# Designing an antibody Fv against ribosomal protein uL23

The target is large ribosomal subunit protein uL23 from Verrucomicrobiota.

Target sequence: MNEPFDHLQTVLLTEKATLLSEKENQYVFRVAPRANKLEIKRAVEVLFKKTVVNVNTANFAGKKKRERTASFGRRANWKKAIVTLKEGEKLDLV

Starting Fv, with the heavy and light chains each numbered sequentially: VH: EVQLVESGGGLVQPGGSLRLSCAASGFDIEDYHMTWVRQAPGKGLEWIGYINAFDGSTYYASWAKSRSTISRDTSKNTVYLQMGSLRAEDMAVYYCARLNLLPGIGIVAWGQGTTVTVSS VL: AIRMTQSPSSFSASTGDRVTITCQASESIGNSLSWYQQKPGKAPKLLIYYADTLASGVPSRFSGSGSGTDFTLTISSLQPEDFATYYCAQSLSSESPPVVFGGGTKVEIK

Backbone model:
């Protein structure tokens, strides 16, 4: 059984993301790789009791690890969601 | 189905060490943070630390930092806890758990625990 | 670090009783609080997250309320399977540690 929070892995709180939340009412999440826009919309609405008007997603390649040992690898690819809330609504992330 | 199975508990001597394993299934530990929590007999829950899914960085409670190491083997989908310099107060059930760092979510799935007994 | 104070530490109740458990944070945590149920010999189970949202499969007799520093878990009509220990936890990733448990409240059969 899927919980809403299974689709949202973390909130991105960079300086750029913070400005988006204050100026554009947009919030940036790292989301599950298989989550679609509808699942992400519902997750944010259920978790935070807010109204989502738009969701945009983008995929990013993971960076290669640099190792001096035999341990090699690549950081996992990840998916970003930019969620726009209804005018006048904000997430309480702090 | 999400499952977390801890192993490696048992009897240890004071001053000894433990190495616990947590095998995860139903999800990739590179997608979700993992945490360890313990519970002494008849006592409450005590957070130990976690490992960040995305970069493998680790964070510990202040009491655990000097003698604990959380690590993982992503190819085995397994998280580890090592703790040295064991004392009687380290006798507990040790839980592996999946951690969600969104505000107000916390620990979302727990293993069944593995028991560490410290001899007298 | 944020401290979580839970009360009472234990109490006795009967099936059908309305049960109220409180949890107080040492400073405001907004809605960043979760509740867990632990039956004897079992791992804890998430009941409520974000102060008042029921986890999947949790009966509607459970409810959470509060924000800021004062939080309440309520069981409207206690059932036999509800005799357990209940923990609140602060879950605020901007803090260190990011998870802080309350001391627990044991609900015993009267």
């Amino acid at each position: 059984m899927n919980e809403p929070f299974d689709h949202l892995q973390t909130v991105l709180l960079t300086e750029k993301a913070t400005l988006l939340s204050e100026k554009e009412n947009q919030y940036v999440f790292r989301v599950a790789p298989r989550a679609n826009k509808l699942e992400i919309k519902r997750a944010v609405e259920v978790l935070f009791k807010k109204t989502v008007v738009n969701v945009n997603t983008a995929n990013f390649a993971g960076k290669k690890k640099r190792e001096r040992t035999a341990s090699f690898g690549r950081r996992a690819n990840w998916k970003k969601a930019i969620v726009t809330l209804k005018e006048g609504e904000k997430l309480d992330l702090v | 189905e999400v499952q977390l199975v801890e192993s490696g508990g048992g009897l240890v001597q004071p001053g000894g060490s433990l190495r616990l394993s947590c095998a995860a299934s139903g999800f990739d530990i590179e997608d979700y943070h993992m945490t360890w929590v313990r519970q002494a007999p008849g006592k409450g829950l005590e957070w130990i630390g976690y490992i960040n899914a995305f970069d493998g960085s680790t964070y510990y409670a202040s009491w655990a930092k000097s003698r604990s190491t959380i690590s993982r083997d992503t190819s085995k989908n397994t998280v580890y806890l090592q703790m040295g310099s064991l004392r009687a107060e380290d006798m507990a059930v040790y839980y592996c758990a999946r951690l969600n760092l969104l505000p107000g979510i916390g620990i979302v799935a727990w293993g069944q625990g593995t028991t560490v007994t410290v001899s007298s | 670090a944020i401290r979580m104070t839970q009360s009472p530490s234990s109490f006795s109740a009967s099936t059908g009783d309305r049960v109220t458990i409180t949890c107080q944070a040492s400073e405001s945590i907004g809605n960043s609080l979760s509740w867990y149920q632990q039956k004897p010999g079992k791992a804890p189970k998430l009941l409520i997250y974000y102060a008042d949202t029921l986890a999947s499969g949790v009966p509607s007799r459970f409810s959470g309320s509060g924000s800021g520093t004062d939080f309440t878990l309520t069981i409207s009509s206690l059932q036999p399977e509800d005799f357990a220990t209940y923990y609140c936890a602060q879950s605020l990733s901007s803090e260190s540690p990011p998870v802080v448990f309350g001391g627990g409240t044991k609900v015993e059969i009267k």

Every structure and effect described here is computed, and none comes from a binding experiment.

## The rim of the site

With the starting design as the reference, what does heavy H33S with light S56R do? The step is predicted to be neutral, and the reference stays. Heavy H33, in CDR-H1, only grazes target Q9, and serine makes no lasting contact. In CDR-L2, light R56 keeps the backbone hydrogen bond that serine makes to target E3 and also lies against target N2 and E3. A backbone bond needs no particular side chain, which may be why it survives.

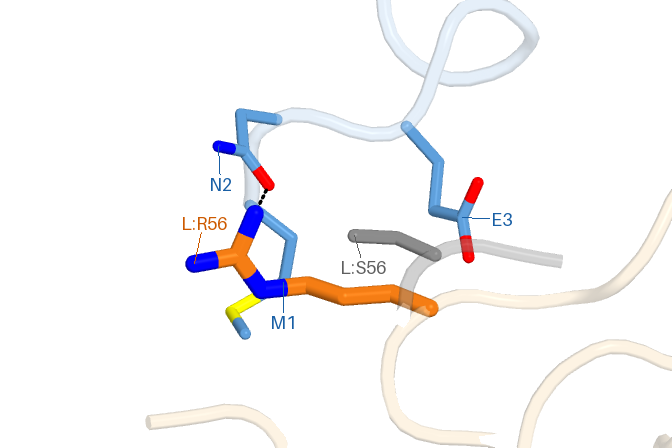
Light S56R beside target M1, N2 and E3, with the old side chain in gray, the new one in orange and the target's residues in blue. Throughout, dashed lines are the polar contacts of just the one model drawn; the text goes by what most predictions agree on, which may be fewer bonds.

## The CDR-H3 tip and the aromatic contacts

What happens if the tip of CDR-H3 takes heavy L102A/P103R? Predicted affinity falls sharply. In the reference, heavy L102 nestles among target L8, T10, V11 and F29, while heavy P103 rests on target L93. The variant cannot be placed reliably, so its contacts are unknown. Alanine removes most of a nonpolar side chain and arginine brings charge to a greasy surface, and either could be responsible.

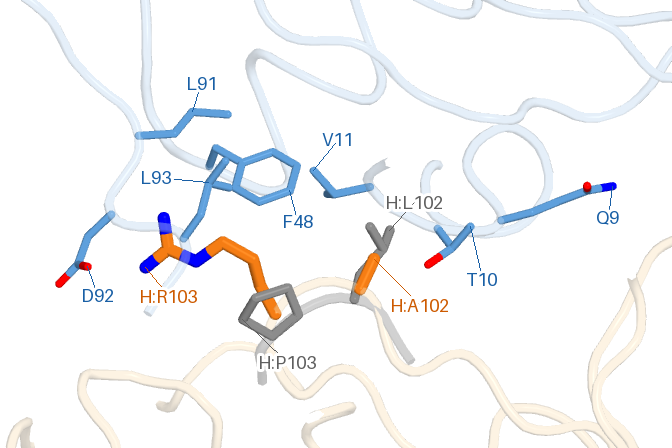
Heavy L102A/P103R near target Q9, T10, V11, F48 and L93.

How does the design respond to heavy F54V with light Y49E? It is expected to be a much weaker binder, again with no dependable binding geometry. Heavy F54, in CDR-H2, ordinarily covers target Q9, T10 and R30, and the framework residue light Y49 lies against target F5 and L47. Valine has less reach than a ring, and glutamate is a poor partner for hydrophobic groups, so both patches plausibly suffer.

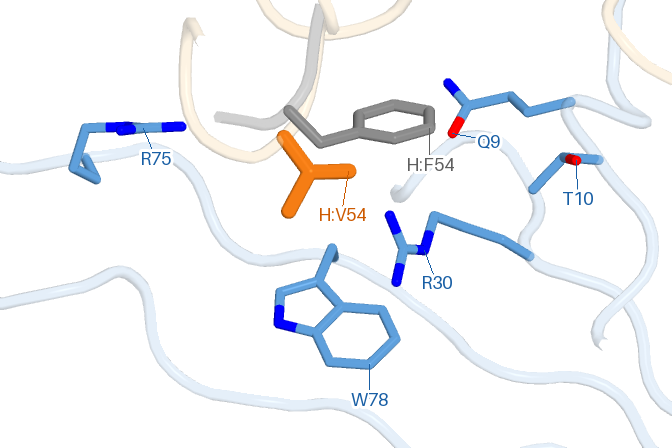
Heavy F54V with target Q9, T10, R30, R75 and W78.

Where does heavy L102W with light D52N lead? The step is predicted to destabilize the complex. Tryptophan keeps leucine's partners, reaches target L47 and F48, and donates a hydrogen bond to the backbone of target L8. However, neighboring heavy N100 loses its bond to the backbone of target F5, and light N52, in CDR-L2, gives up aspartate's salt bridge to target K49. Crowding in CDR-H3 or the lost contact with the lysine could outweigh the gains. Touching more of the target does not guarantee a better fit.

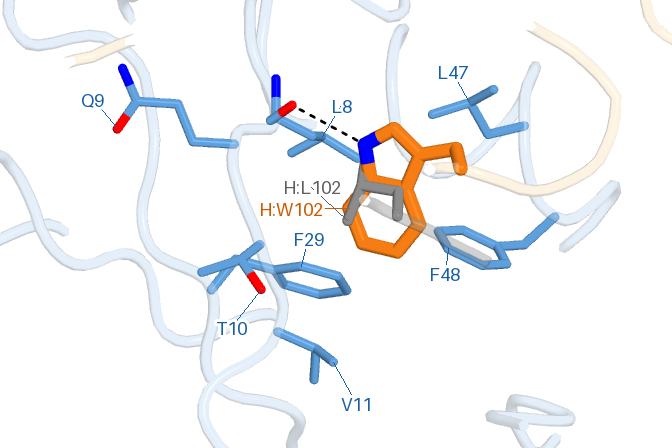
Heavy L102W among target L8, T10, V11, F29, L47 and F48.

And what of heavy F54W with light L92Y? The calculation disfavors it. Heavy W54 stays on target T10 and R30 but leaves Q9, and heavy D31 loses touch with target P33. In CDR-L3, light L92 merely brushes target L93 and V94, whereas tyrosine settles against target L13. The larger heavy-chain ring may sit less well than phenylalanine, though the light-chain substitution could share the cost.

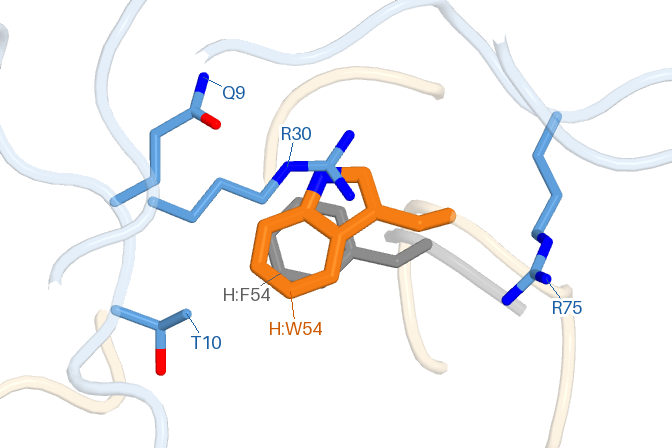
Heavy F54W next to target Q9, T10, R30 and R75.

## CDR-H1, CDR-L2 and the flanks of CDR-H3

What follows from heavy Y32I with light T53Q? Predicted affinity falls. Isoleucine cannot reproduce the hydrogen bond from heavy Y32 to the backbone of target D6. Light T53 bonds to target K49, but glutamine only skims V46 and K49. Heavy D31 also loses its hold on target Q9 and P33, and the salt bridge from heavy R98 to target D6 disappears. Heavy E30 gains a bridge to target K65 and heavy L102 reaches target F5, but these apparently do not make up for the disrupted polar network.

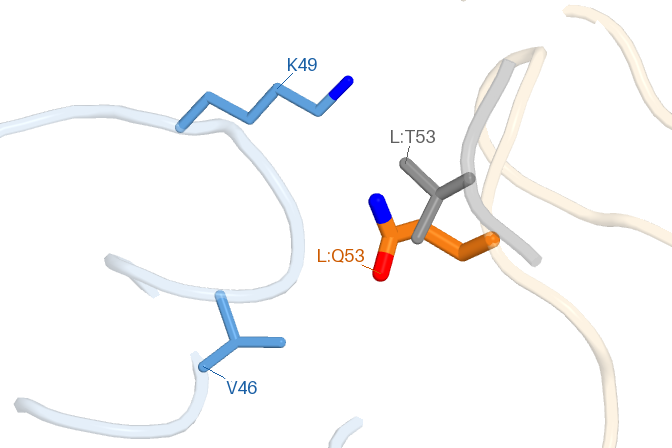
Light T53Q beside target V46 and K49.

How does heavy P103M with light P98L fare? It is predicted to stabilize the complex, and it becomes the reference. Where heavy P103 meets only target L93, methionine also reaches target F48, as a long, flexible, nonpolar side chain is well suited to do. Light position 98, in CDR-L3, makes no steady contact with either residue. Elsewhere, heavy V2 now meets target M1, and light T53 loses its bond to target K49. Methionine is the likelier source of the gain, but an indirect effect of the light-chain substitution remains possible.

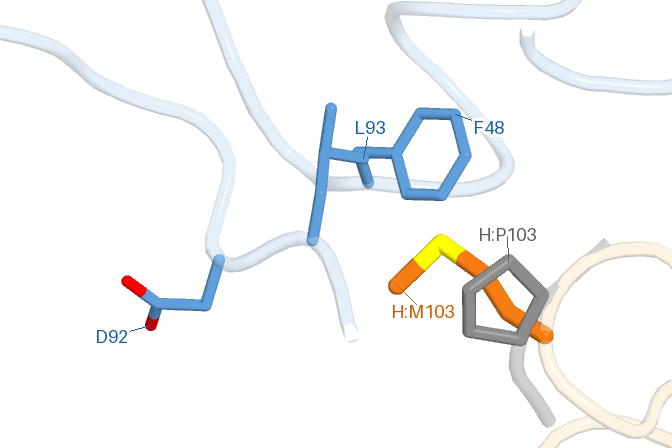
Heavy P103M with target F48, D92 and L93.

What comes of removing two negative charges with heavy E30Q and light D52S? Predicted affinity rises, and both substitutions join the reference. Heavy E30 lies against target A76, while glutamine only brushes R74 and A76. Light S52 replaces the salt bridge to target K49 with a hydrogen bond. These lighter contacts do not explain the improvement. They do suggest that the charge at light 52 is dispensable, and serine keeps a link to the lysine that asparagine did not.

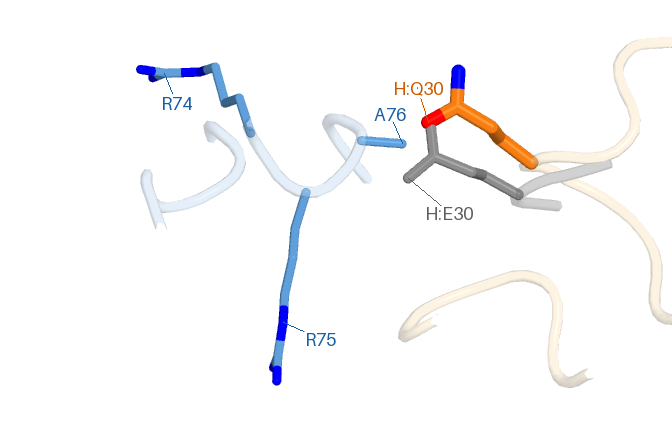
Heavy E30Q near target R74, R75 and A76.

What is the effect of heavy N100Q with light T53K? The step is predicted to be strongly deleterious. Heavy Q100 preserves asparagine's hydrogen bonds to the backbone of target F5 and L8 but no longer packs against F5. Heavy L102 slips off target T10 and V11, and heavy M103 trades target L93 for L47, as though the longer side chain displaces the loop. Light T53 scarcely meets the target, whereas lysine bonds to the backbone of target V46 and puts a positive charge close to target K49. That bond and a new one from heavy D31 to target Q9 seem too little to offset the likely repulsion and altered packing.

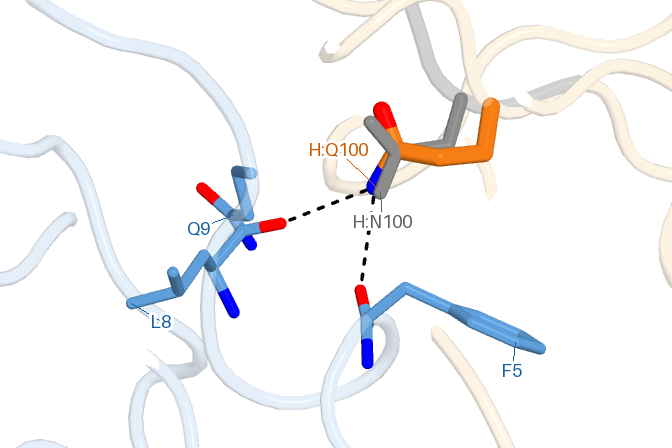
Heavy N100Q beside target F5, L8 and Q9.

What does heavy G26P/N100S bring? The calculation favors it, and it is carried forward as the reference. Heavy S100 gives up the bonds to the backbone of target F5 and L8 and only grazes F5. Heavy L102 gains target Q9 while losing V11, and light S56 loses its packing against target E3. Heavy position 26 makes no steady contact before or after, but adjacent heavy F27 now rests on target M1. Proline may stiffen CDR-H1 and serine may give CDR-H3 room to settle, though neither effect is isolated.

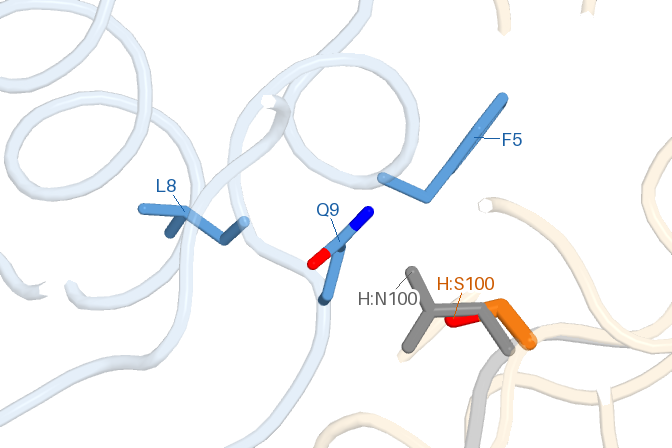
Heavy N100S beside target F5, L8 and Q9.

How about heavy S100F/M103P, which restores the original proline? The result is expected to be a far weaker binder. Heavy F100 presses against target F5, L8 and Q9, while heavy P103 keeps target L93 and forfeits F48. The whole Fv shifts: heavy L102 regains target V11, but heavy F27 leaves target M1 and heavy D31 leaves Q9 and P33. Since the starting design accommodates this proline, the ring is the likelier cause of the shift. Together with the glutamine and serine results, this suggests that space at heavy 100 is tight.

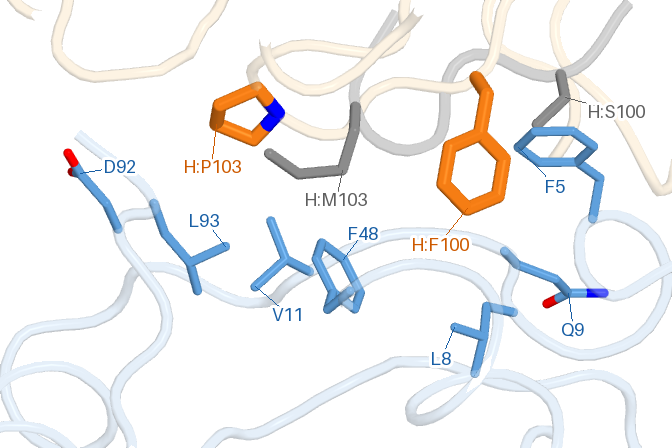
Heavy S100F/M103P with target F5, L8, Q9, F48 and L93.

## Heavy position 102 and the neighboring loops

What happens when two hydrophobic residues become amides in heavy F54Q/L102N? Predicted affinity drops steeply, and no trustworthy arrangement emerges. In the current reference, heavy F54 lies against target Q9 and R30 and makes a backbone hydrogen bond to R75, while heavy L102 contacts target L8, Q9, T10 and L47. Amides are costly to strip of water and probably replace this packing poorly.

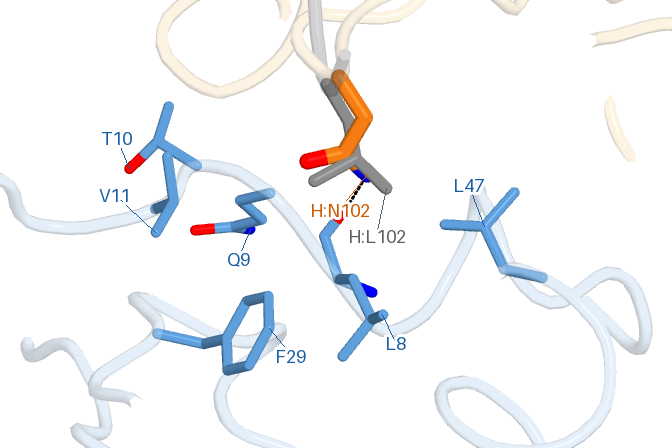
Heavy L102N among target L8, Q9, T10, V11, F29 and L47.

Where does heavy Y32N/L102I leave the design? It is disfavored by the calculation. Heavy Y32 rests on target M1 and D6 and bonds to the D6 backbone, and the shorter asparagine keeps none of this. Heavy I102 retains target L8, Q9 and T10 and adds F5, V11 and F29, but both it and light Y49 lose target L47. As with heavy Y32I, losing the tyrosine is a plausible cost, although isoleucine may contribute.

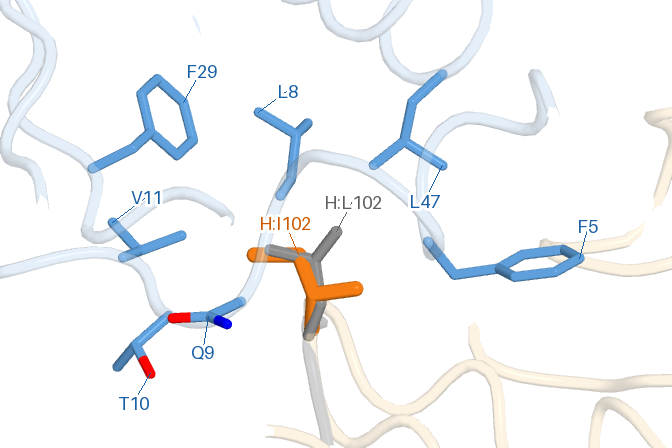
Heavy L102I among target F5, L8, Q9, T10, V11, F29 and L47.

What does the same isoleucine do in heavy F54E/L102I? This pair is predicted to be deleterious. Heavy E54 stays against target R30 and forms a salt bridge with it, but loses the contact with Q9 and the backbone bond to R75. Heavy I102 again exchanges target L47 for V11 and F29. Heavy Q30 gains packing on target A76, as does light S56 on target E3. An exposed salt bridge may be worth less than the ring it replaces, or the branching of isoleucine may fit less well than leucine in both variants.

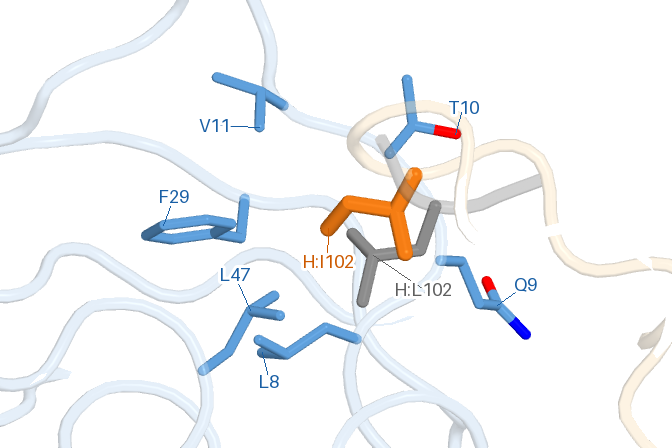
Heavy L102I with target L8, Q9, T10, V11, F29 and L47.

How does heavy D55I/L102H compare with the reference? It is predicted to destabilize the complex greatly, and its placement is too uncertain for contacts to be read. Heavy D55, in CDR-H2, sits loosely near target K65, E67 and R75, a charged setting that offers isoleucine little. Histidine puts a polar ring where heavy L102 meets target L8, Q9, T10 and L47. Either mismatch could account for the loss.

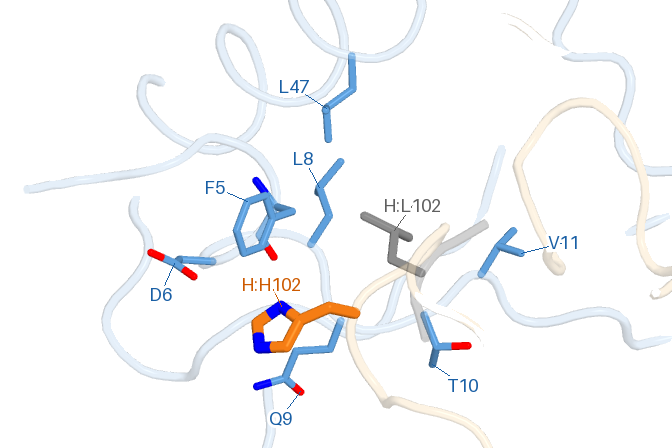
Heavy L102H near target F5, L8, Q9, T10, V11 and L47.

## What the target asks of a binder

The best design carries heavy G26P/E30Q/N100S/P103M and light D52S/P98L. It is expected to be a much stronger binder than the starting Fv, and its interface is modelled with confidence.

Its sequence is: VH: EVQLVESGGGLVQPGGSLRLSCAASPFDIQDYHMTWVRQAPGKGLEWIGYINAFDGSTYYASWAKSRSTISRDTSKNTVYLQMGSLRAEDMAVYYCARLSLLMGIGIVAWGQGTTVTVSS VL: AIRMTQSPSSFSASTGDRVTITCQASESIGNSLSWYQQKPGKAPKLLIYYASTLASGVPSRFSGSGSGTDFTLTISSLQPEDFATYYCAQSLSSESPLVVFGGGTKVEIK

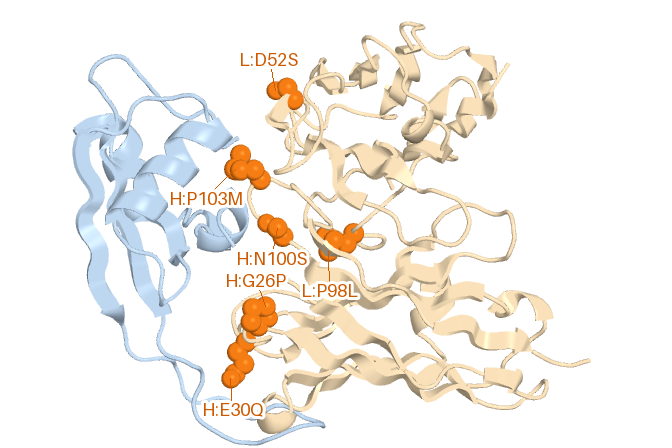
The whole final complex, with the target in pale blue, the binder in pale orange and the side chains that differ from the start as orange spheres.

The predictions favor nonpolar cover for target F5, L8, L47, F48 and L93. Heavy L102, M103, I105 and V108 supply it, together with light L46, Y49 and Y50. Leucine is preferred at heavy 102, where every variant with a smaller, larger, differently branched or polar residue does worse. Heavy 103 suits a flexible hydrophobic side chain, and heavy 100 a small one. Because substitutions come in pairs, each of these preferences is an inference.

Around that core, the calculations favor phenylalanine at heavy 54, against target Q9 and R30, and tyrosine at heavy 32, against target M1 and D6. The best design also keeps the salt bridge from heavy R98 to target D6 and the backbone bonds from heavy D31 to target Q9 and from light S56 to target E3. Heavy V2 and F27 cover target M1, and heavy R72 pairs with target E67 despite lying near target R75. Neutral polar residues serve at heavy 30 and light 52.

The predictions argue against bulk at heavy 100, charged or polar groups in place of the hydrophobic contacts, a positive charge beside target K49, and giving up a well-seated aromatic ring for a new salt bridge.